The target is the IclR-ED domain-containing protein from Bosea sp. Tri-44, possibly a single domain of it.

Target sequence: MPAIAPLMRQEATRRRVNVGLAAADGDMMVYLESFRYSPRSSFRTVVSGQRVPIELTSLGRAYLRALPQQEQIRELHVIAERRSRAWPQLEADIRASFTELETDGFCIVRWQPGVAAVAASILLPGLAPHALNMSIASSEPLPALRRTLGPWLLDLRRRCLADLEASLLPEN

Starting nanobody (both chains are numbered sequentially): QVQLVESGGGLVQPRGSLRLSCAASGFTSSIFFTSWYRQAPGKEREMVSTIDSDNGSTNYSDSVKGRFTISRDNAKNTVYLHMNSLKPEDTAVYYCNAVTRYGNPWGQGTQVTVSS

Here is the predicted structure of the unmutated complex.
């Protein structure tokens, strides 16, 4: 989706964070757009086409929460079968993320070492939900990161939705 | 809680082979992925390989594809990195990492040195 790429790139630079847009493919979220901040030589990069697990990431949980109820139930059953050993605890974590999404508009997860990400869904007409994220290399506690990354993500999401509405009027 | 202990590092000649072990203890059923990372002197720690604890799916960085193989022994709660065709640029401290429900612990690392 190129219509929001300039906003994403600008925000990644301005906030010194990574910004991405992803869609689901099988049991993974796949980055369709990814803009890494290029700071010093000392951070990990998420590139276009990289895949992350739906059930363990803020991206994937935002996608799941945005599904129609029957599809959400089916996806959760597939995850439960795959992750049966840990499902009771994993389900609780996913539902806590759903509560975050419902009350705060985003969820935050640290799924890889030293990287935290906030995410929220983006709904496109006729397509499955997409997810927008911001991630940062940081060991700070999640409550502290939520206070900065959350508002930044929600502001970016609002601006992206406005541009998407404008771009859809003329087709494509 | 999950604890990880790496072993198997050492000095090896180019084109040689080495097997690293990452033994997990504690709440090992909470592990979703186990990964090997490495850190060469003066460089950032980088992902080498990852294995999914439930379905066994594996992933490799481009720099090691075809030369390294990650595997697991669930009975021993141990993940292995089989390193073949070693090059001097593979010289690094190798770290094991787990993605769990409770956090992402690291092992202490094991040194691999490939002589030039």
């Amino acid at each position: 989706m190129p219509a929001i790429a300039p906003l994403m790139r600008q925000e990644a630079t301005r906030r010194r964070v990574n910004v991405g847009l992803a869609a689901a493919d099988g049991d993974m979220m796949v980055y369709l757009e990814s803009f890494r901040y290029s700071p010093r030589s000392s951070f990990r990069t998420v590139v276009s086409g990289q895949r992350v697990p739906i059930e363990l990431t803020s991206l994937g949980r935002a996608y799941l929460r945005a599904l129609p109820q029957q599809e959400q139930i089916r996806e959760l059953h597939v995850i439960a079968e795959r992750r049966s050993r840990a499902w009771p605890q994993l389900e609780a974590d996913i539902r806590a993320s759903f509560t975050e999404l419902e009350t705060d508009g985003f969820c935050i997860v640290r799924w890889q070492p030293g990287v935290a990400a906030v995410a929220a869904s983006i709904l496109l007409p006729g397509l499955a939900p997409h997810a927008l994220n911001m991630s940062i290399a940081s060991s700070e506690p999640l409550p502290a990161l939520r206070r900065t990354l959350g508002p930044w993500l929600l502001d970016l999401r609002r601006r992206c939705l406005a541009d998407l509405e404008a771009s859809l009027l003329p087709e494509n | 809680q999950v604890q990880l202990v790496e072993s198997g590092g050492g000095l090896v000649q180019p084109r040689g082979s080495l097997r690293l072990s990452c033994a997990a203890s504690g709440f090992t059923s909470s592990i979703f992925f186990t990964s090997w990372y490495r850190q060469a002197p003066g460089k950032e720690r980088e992902m080498v390989s990852t294995i999914d604890s439930d379905n066994g799916s594996t992933n490799y960085s481009d720099s090691v594809k075809g030369r390294f193989t990650i595997s697991r022994d669930n009975a021993k709660n141990t993940v292995y990195l089989h390193m073949n065709s070693l090059k001097p640029e593979d010289t690094a401290v190798y770290y094991c990492n787990a993605v769990t429900r409770y956090g992402n612990p690291w092992g202490q690392g094991t040194q691999v040195t490939v002589s030039s």

All structures and effects here are computed predictions, and real binding may differ.

The first mutant is S30M, in CDR1 of the starting nanobody, which the model cannot place reliably on the target. Computationally, the binder carrying S30M compares favorably with the start. M30 lies against target A86 and Q89, and its longer, nonpolar side chain probably helps anchor the loop. This mutant becomes the baseline.

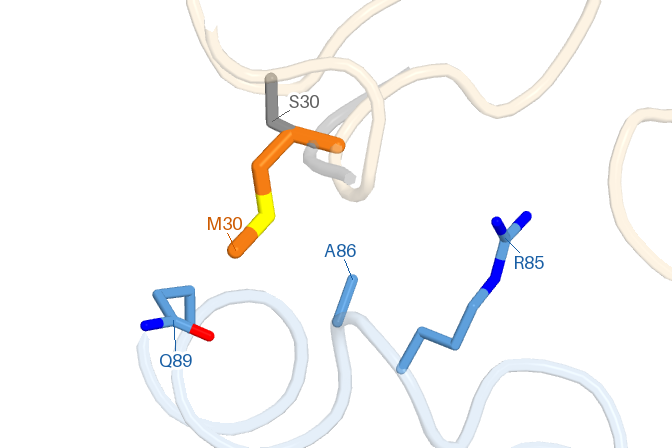
S30M beside target R85, A86 and Q89, with the old side chain gray, the new one orange and target residues blue. Only one of the repeated predictions is pictured each time, with dashes for its possible hydrogen bonds; the text goes by what most predictions agree on, which may be fewer bonds.

F32G/S53I changes F32 in CDR1, which rests against target L56, R83 and A86, and S53 in CDR2, which grazes target R85. Predicted affinity falls sharply relative to the baseline. No clear binding position remains. Removing the buried surface of the aromatic ring is a likely cause, though S53I may contribute.

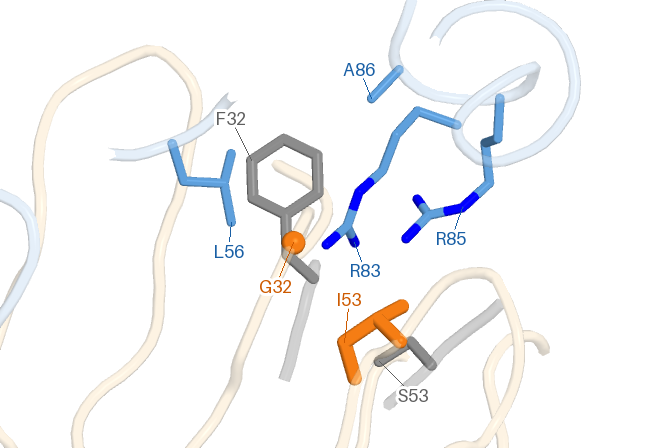
F32G/S53I with target L56, R83, R85 and A86.

F33Y adds a hydroxyl to a CDR1 ring that contacts target P53 and L56. The mutant is modelled to bind less strongly than the baseline. Its placement becomes uncertain, so there are no contacts to explain the loss, and the baseline keeps F33.

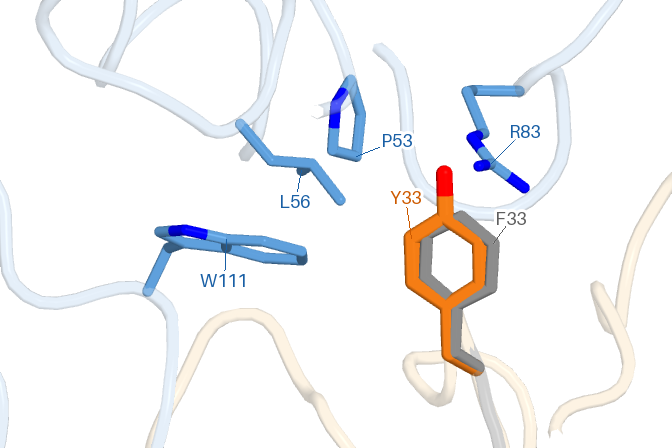
F33Y overlaid on the earlier pose, with target P53, L56, R83 and W111.

D54L/R101Y replaces two charged residues. D54 in CDR2 leans on target R83 and forms salt bridges with R83 and R85, while R101 in CDR3 contacts target Q89 and pairs with D93. In predicted binding, the baseline has a large advantage. The mutant finds no settled position, plausibly because leucine cannot pair with the arginines, although the mutations' effects cannot be separated.

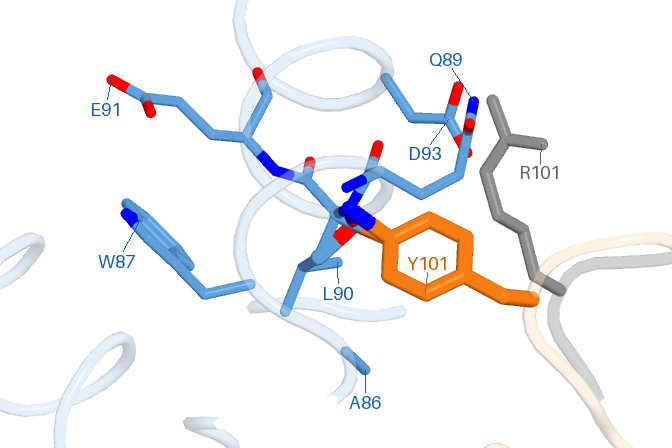
R101Y near target A86, Q89, L90 and D93.

D52S/D54Q neutralizes two CDR2 aspartates: D52 pairs with target R83, and D54 with R83 and R85. This is expected to weaken binding greatly. The model cannot dock the mutant with confidence. Serine and glutamine can hydrogen-bond, but neither offers the negative charge these arginines appear to favor.

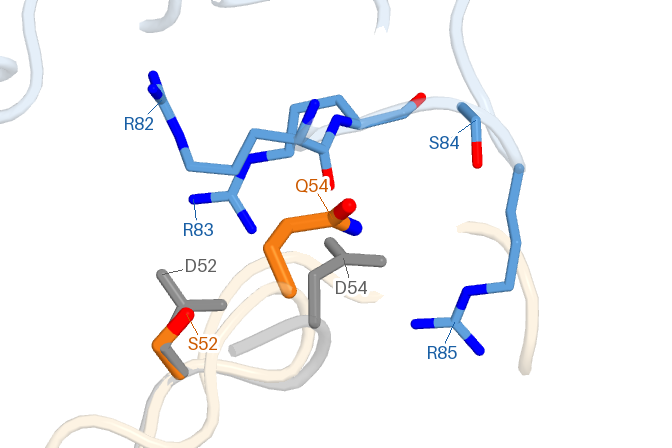
D52S/D54Q overlaid on the earlier pose, with target residues R82 to R85.

M30S/N104D reverts M30, which contacts target A86 and Q89, and changes N104 in CDR3, which hydrogen-bonds to the backbone of target W111 and lies along Q112 and P113. Computationally, this binder compares very unfavorably with the baseline. It has no reliable pose. Beyond giving up the methionine's benefit, it may suffer because aspartate cannot donate a side-chain hydrogen bond as asparagine can.

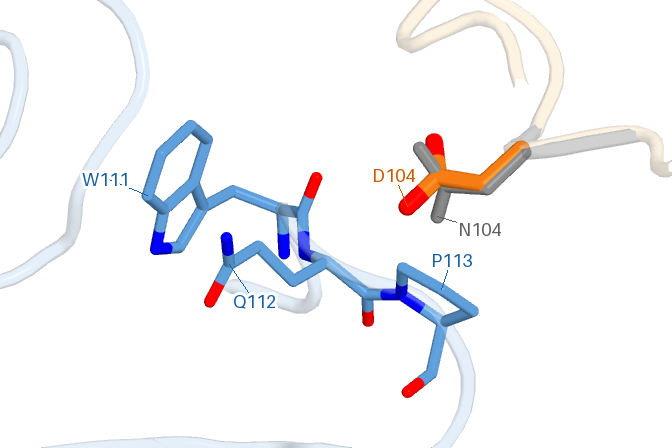
N104D overlaid on the earlier pose, with target W111, Q112 and P113.

S29T/F32L alters CDR1, where S29 brushes target R85 and A86 and F32 sits against target L56, R83 and A86. Computed affinity drops far below the baseline's. The binding position is unresolved. Leucine is hydrophobic but smaller than phenylalanine and not flat, so the site may need a ring, though S29T could share the blame.

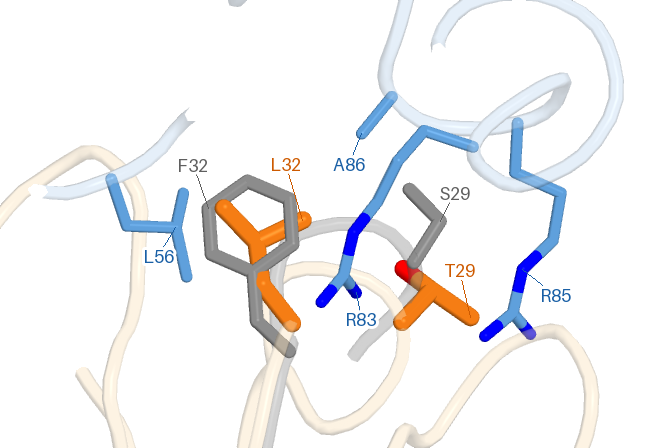
S29T/F32L with target L56, R83, R85 and A86.

D54Q alone removes the charge that pairs with target R83 and R85. The mutant is predicted to bind less strongly than the baseline. It cannot be placed with confidence, which suggests that a neutral amide is a poor substitute here. The loss is milder than with D52S/D54Q, implying that D52 contributes too.

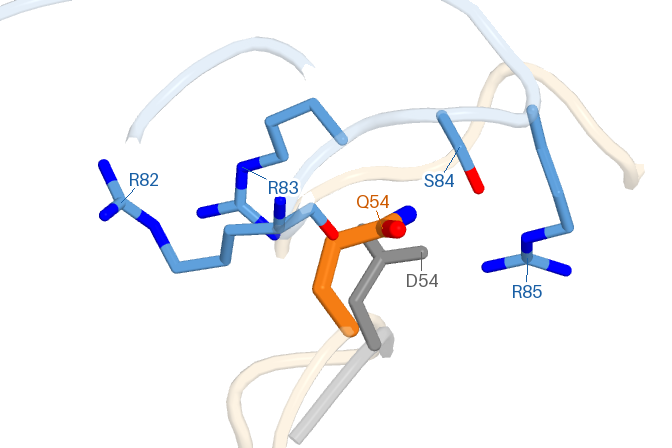
D54Q overlaid on the earlier pose, with target residues R82 to R85.

F33Y/R101L changes the ring contacting target P53 and L56, and the arginine that touches target Q89 and pairs with D93. Against the baseline, predicted binding gives the mutant a large advantage. Y33 keeps the old contacts, reaches target W111 and hydrogen-bonds to R83. L101 nestles against target Q89, L90 and D93, while binder R72 now sits near the like-charged target R85.

Since F33Y alone was unfavorable, the gain probably comes from R101L or from the combination. Nonpolar contact with this target helix seems to be worth more than the salt bridge. Both mutations enter the baseline.

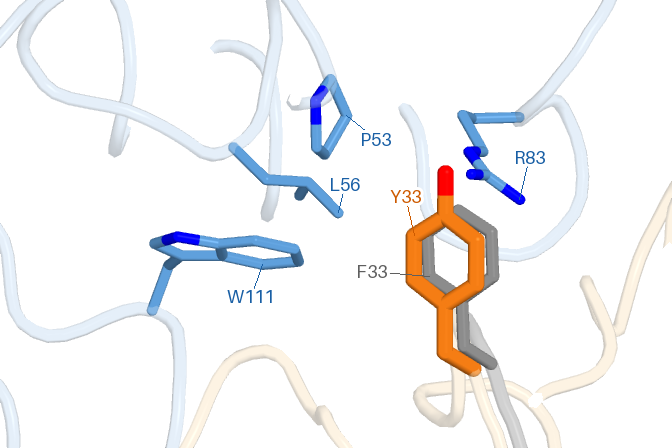
F33Y with target P53, L56, R83 and W111.

S29D/D54S adds an aspartate at S29, which lightly touches target R85 and A86, and removes the one paired with target R83 and R85. The change is expected to weaken binding. D29 forms a salt bridge with R85, and S54 contacts target R82. However, binder M30 loses target Q89, F32 loses L90, and Y33 loses its hydrogen bond to R83. The new charge apparently cannot stand in for D54.

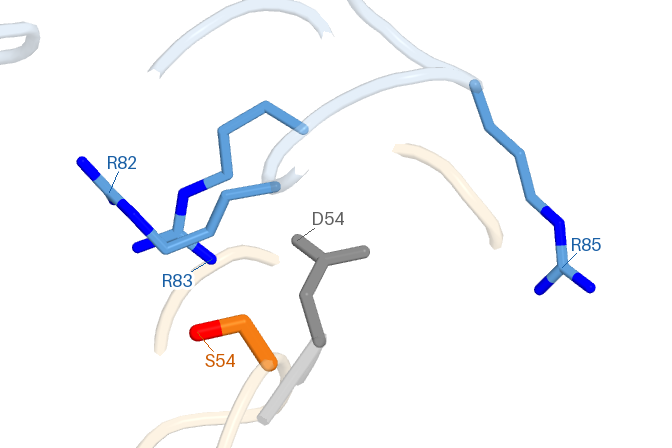
D54S with target R82, R83 and R85.

V99T/Y102K changes CDR3, where V99 rests on target W111 and Y102 just reaches target Q89. Computationally, this binder compares favorably with the baseline. T99 still contacts W111, and K102 has no stable partner. Binder M30 leaves target A86, and binder R72 is no longer close to target R85. Reduced repulsion may help, but the contacts do not clearly explain the gain. Both mutations are carried forward.

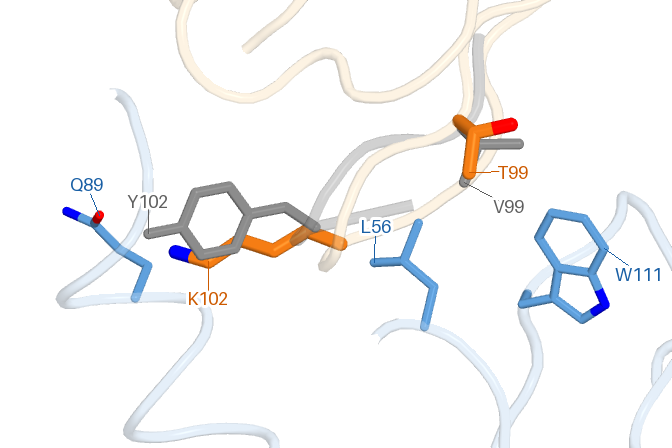
V99T/Y102K with target L56, Q89 and W111.

S29D/S53E puts acids at S29, which now has a backbone hydrogen bond with target R85, and at S53, which skims the same arginine. Predicted affinity stays about level. D29 makes a salt bridge with R85 in place of the hydrogen bond, and E53 remains peripheral. The exchange may be an even one, which also points to D54S as the costly part of S29D/D54S. The baseline is unchanged.

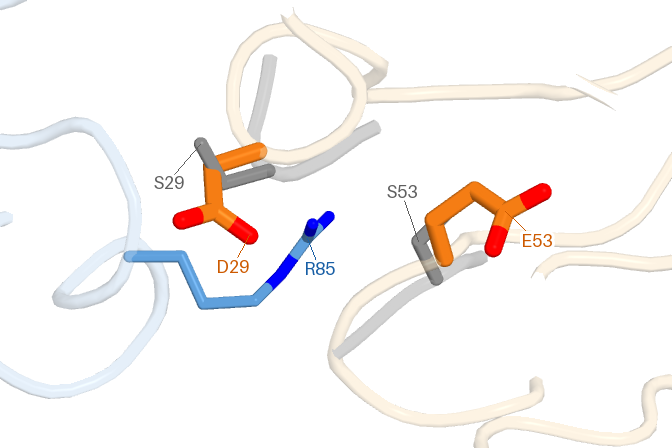
S29D/S53E with target R85.

D52Y replaces the aspartate paired with target R83 by an aromatic residue. The mutant is modelled to bind far less strongly than the baseline. It has no dependable pose, probably because the salt bridge is gone, and the bulk may add crowding.

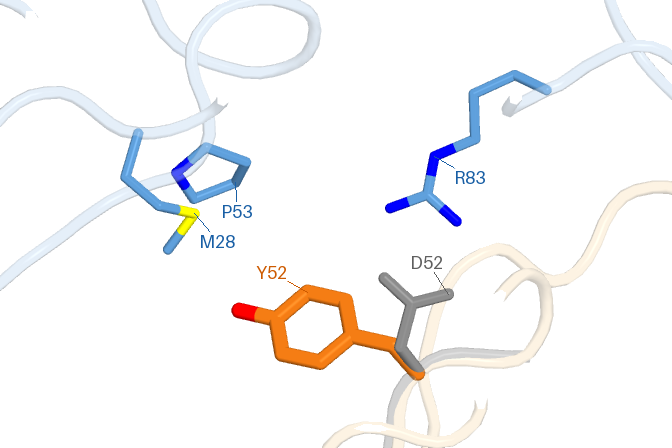
D52Y overlaid on the earlier pose, with target M28, P53 and R83.

T28I/S53E changes a CDR1 residue and a CDR2 residue that each make only glancing contact with target R85. Predicted binding is roughly a tie with the baseline, which stays in place. I28 gains a backbone hydrogen bond with R85, while E53 hardly engages it. These side chains appear to matter little at the edge of the interface.

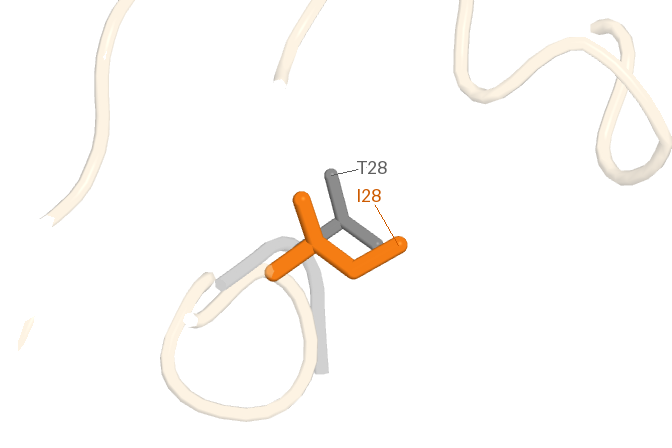
T28I, with no target residue near enough to be drawn.

D52F puts a nonpolar ring in place of the aspartate that pairs with target R83. It is expected to weaken binding severely. The model finds no convincing position for the mutant. Serine, tyrosine and phenylalanine at this site all lack the charge, making the lost salt bridge the likeliest common cause.

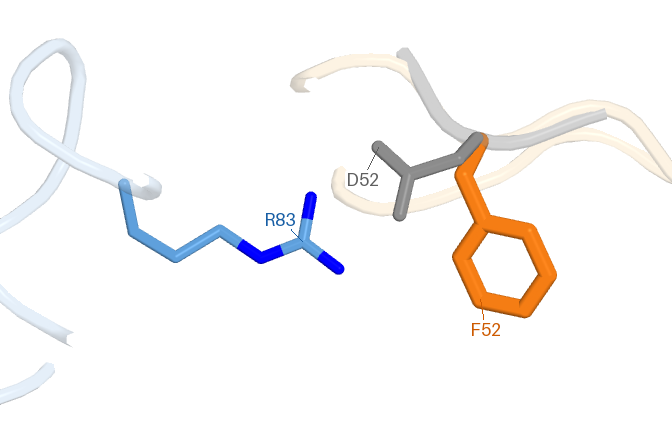
D52F overlaid on the earlier pose, with target R83.

The best design overall is S30M/F33Y/V99T/R101L/Y102K, with a confidently modelled interface and much better predicted binding than the start.

Final sequence: QVQLVESGGGLVQPRGSLRLSCAASGFTSMIFYTSWYRQAPGKEREMVSTIDSDNGSTNYSDSVKGRFTISRDNAKNTVYLHMNSLKPEDTAVYYCNATTLKGNPWGQGTQVTVSS

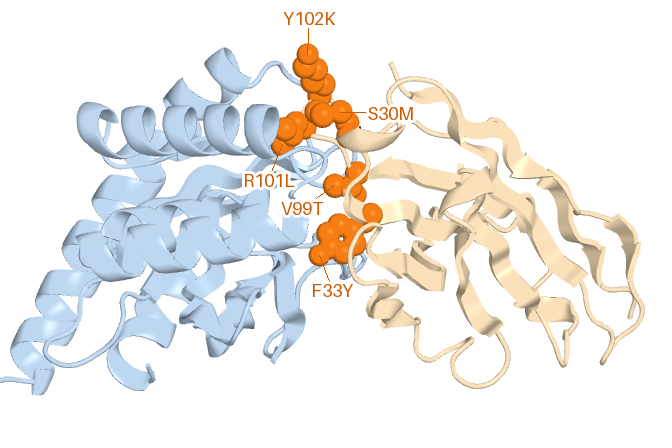
The final complex, with the target pale blue, the binder pale orange and side chains that differ from the start as orange spheres.

The predictions favor a binder that meets target R83 and R85 with negative charge and covers the neighboring surface with nonpolar side chains. The clearest preferences are for aspartates at binder positions 52 and 54. Extra acids at 29 and 53 bring no evident gain.

Binder M30 is favored against target Q89, and F32 appears to suit the patch formed by target L56, R83, A86 and L90. Y33, against target P53, L56 and W111, is favored together with L101, against target Q89, L90 and D93, but not with the original R101. Along target W111 to P113, the best design uses T99, the hydrogen-bonding N104 and framework W106, none of them tested alone.

The changes to avoid are neutralizing D52 or D54 and, on the less direct evidence of double mutants, shrinking F32 or making N104 acidic.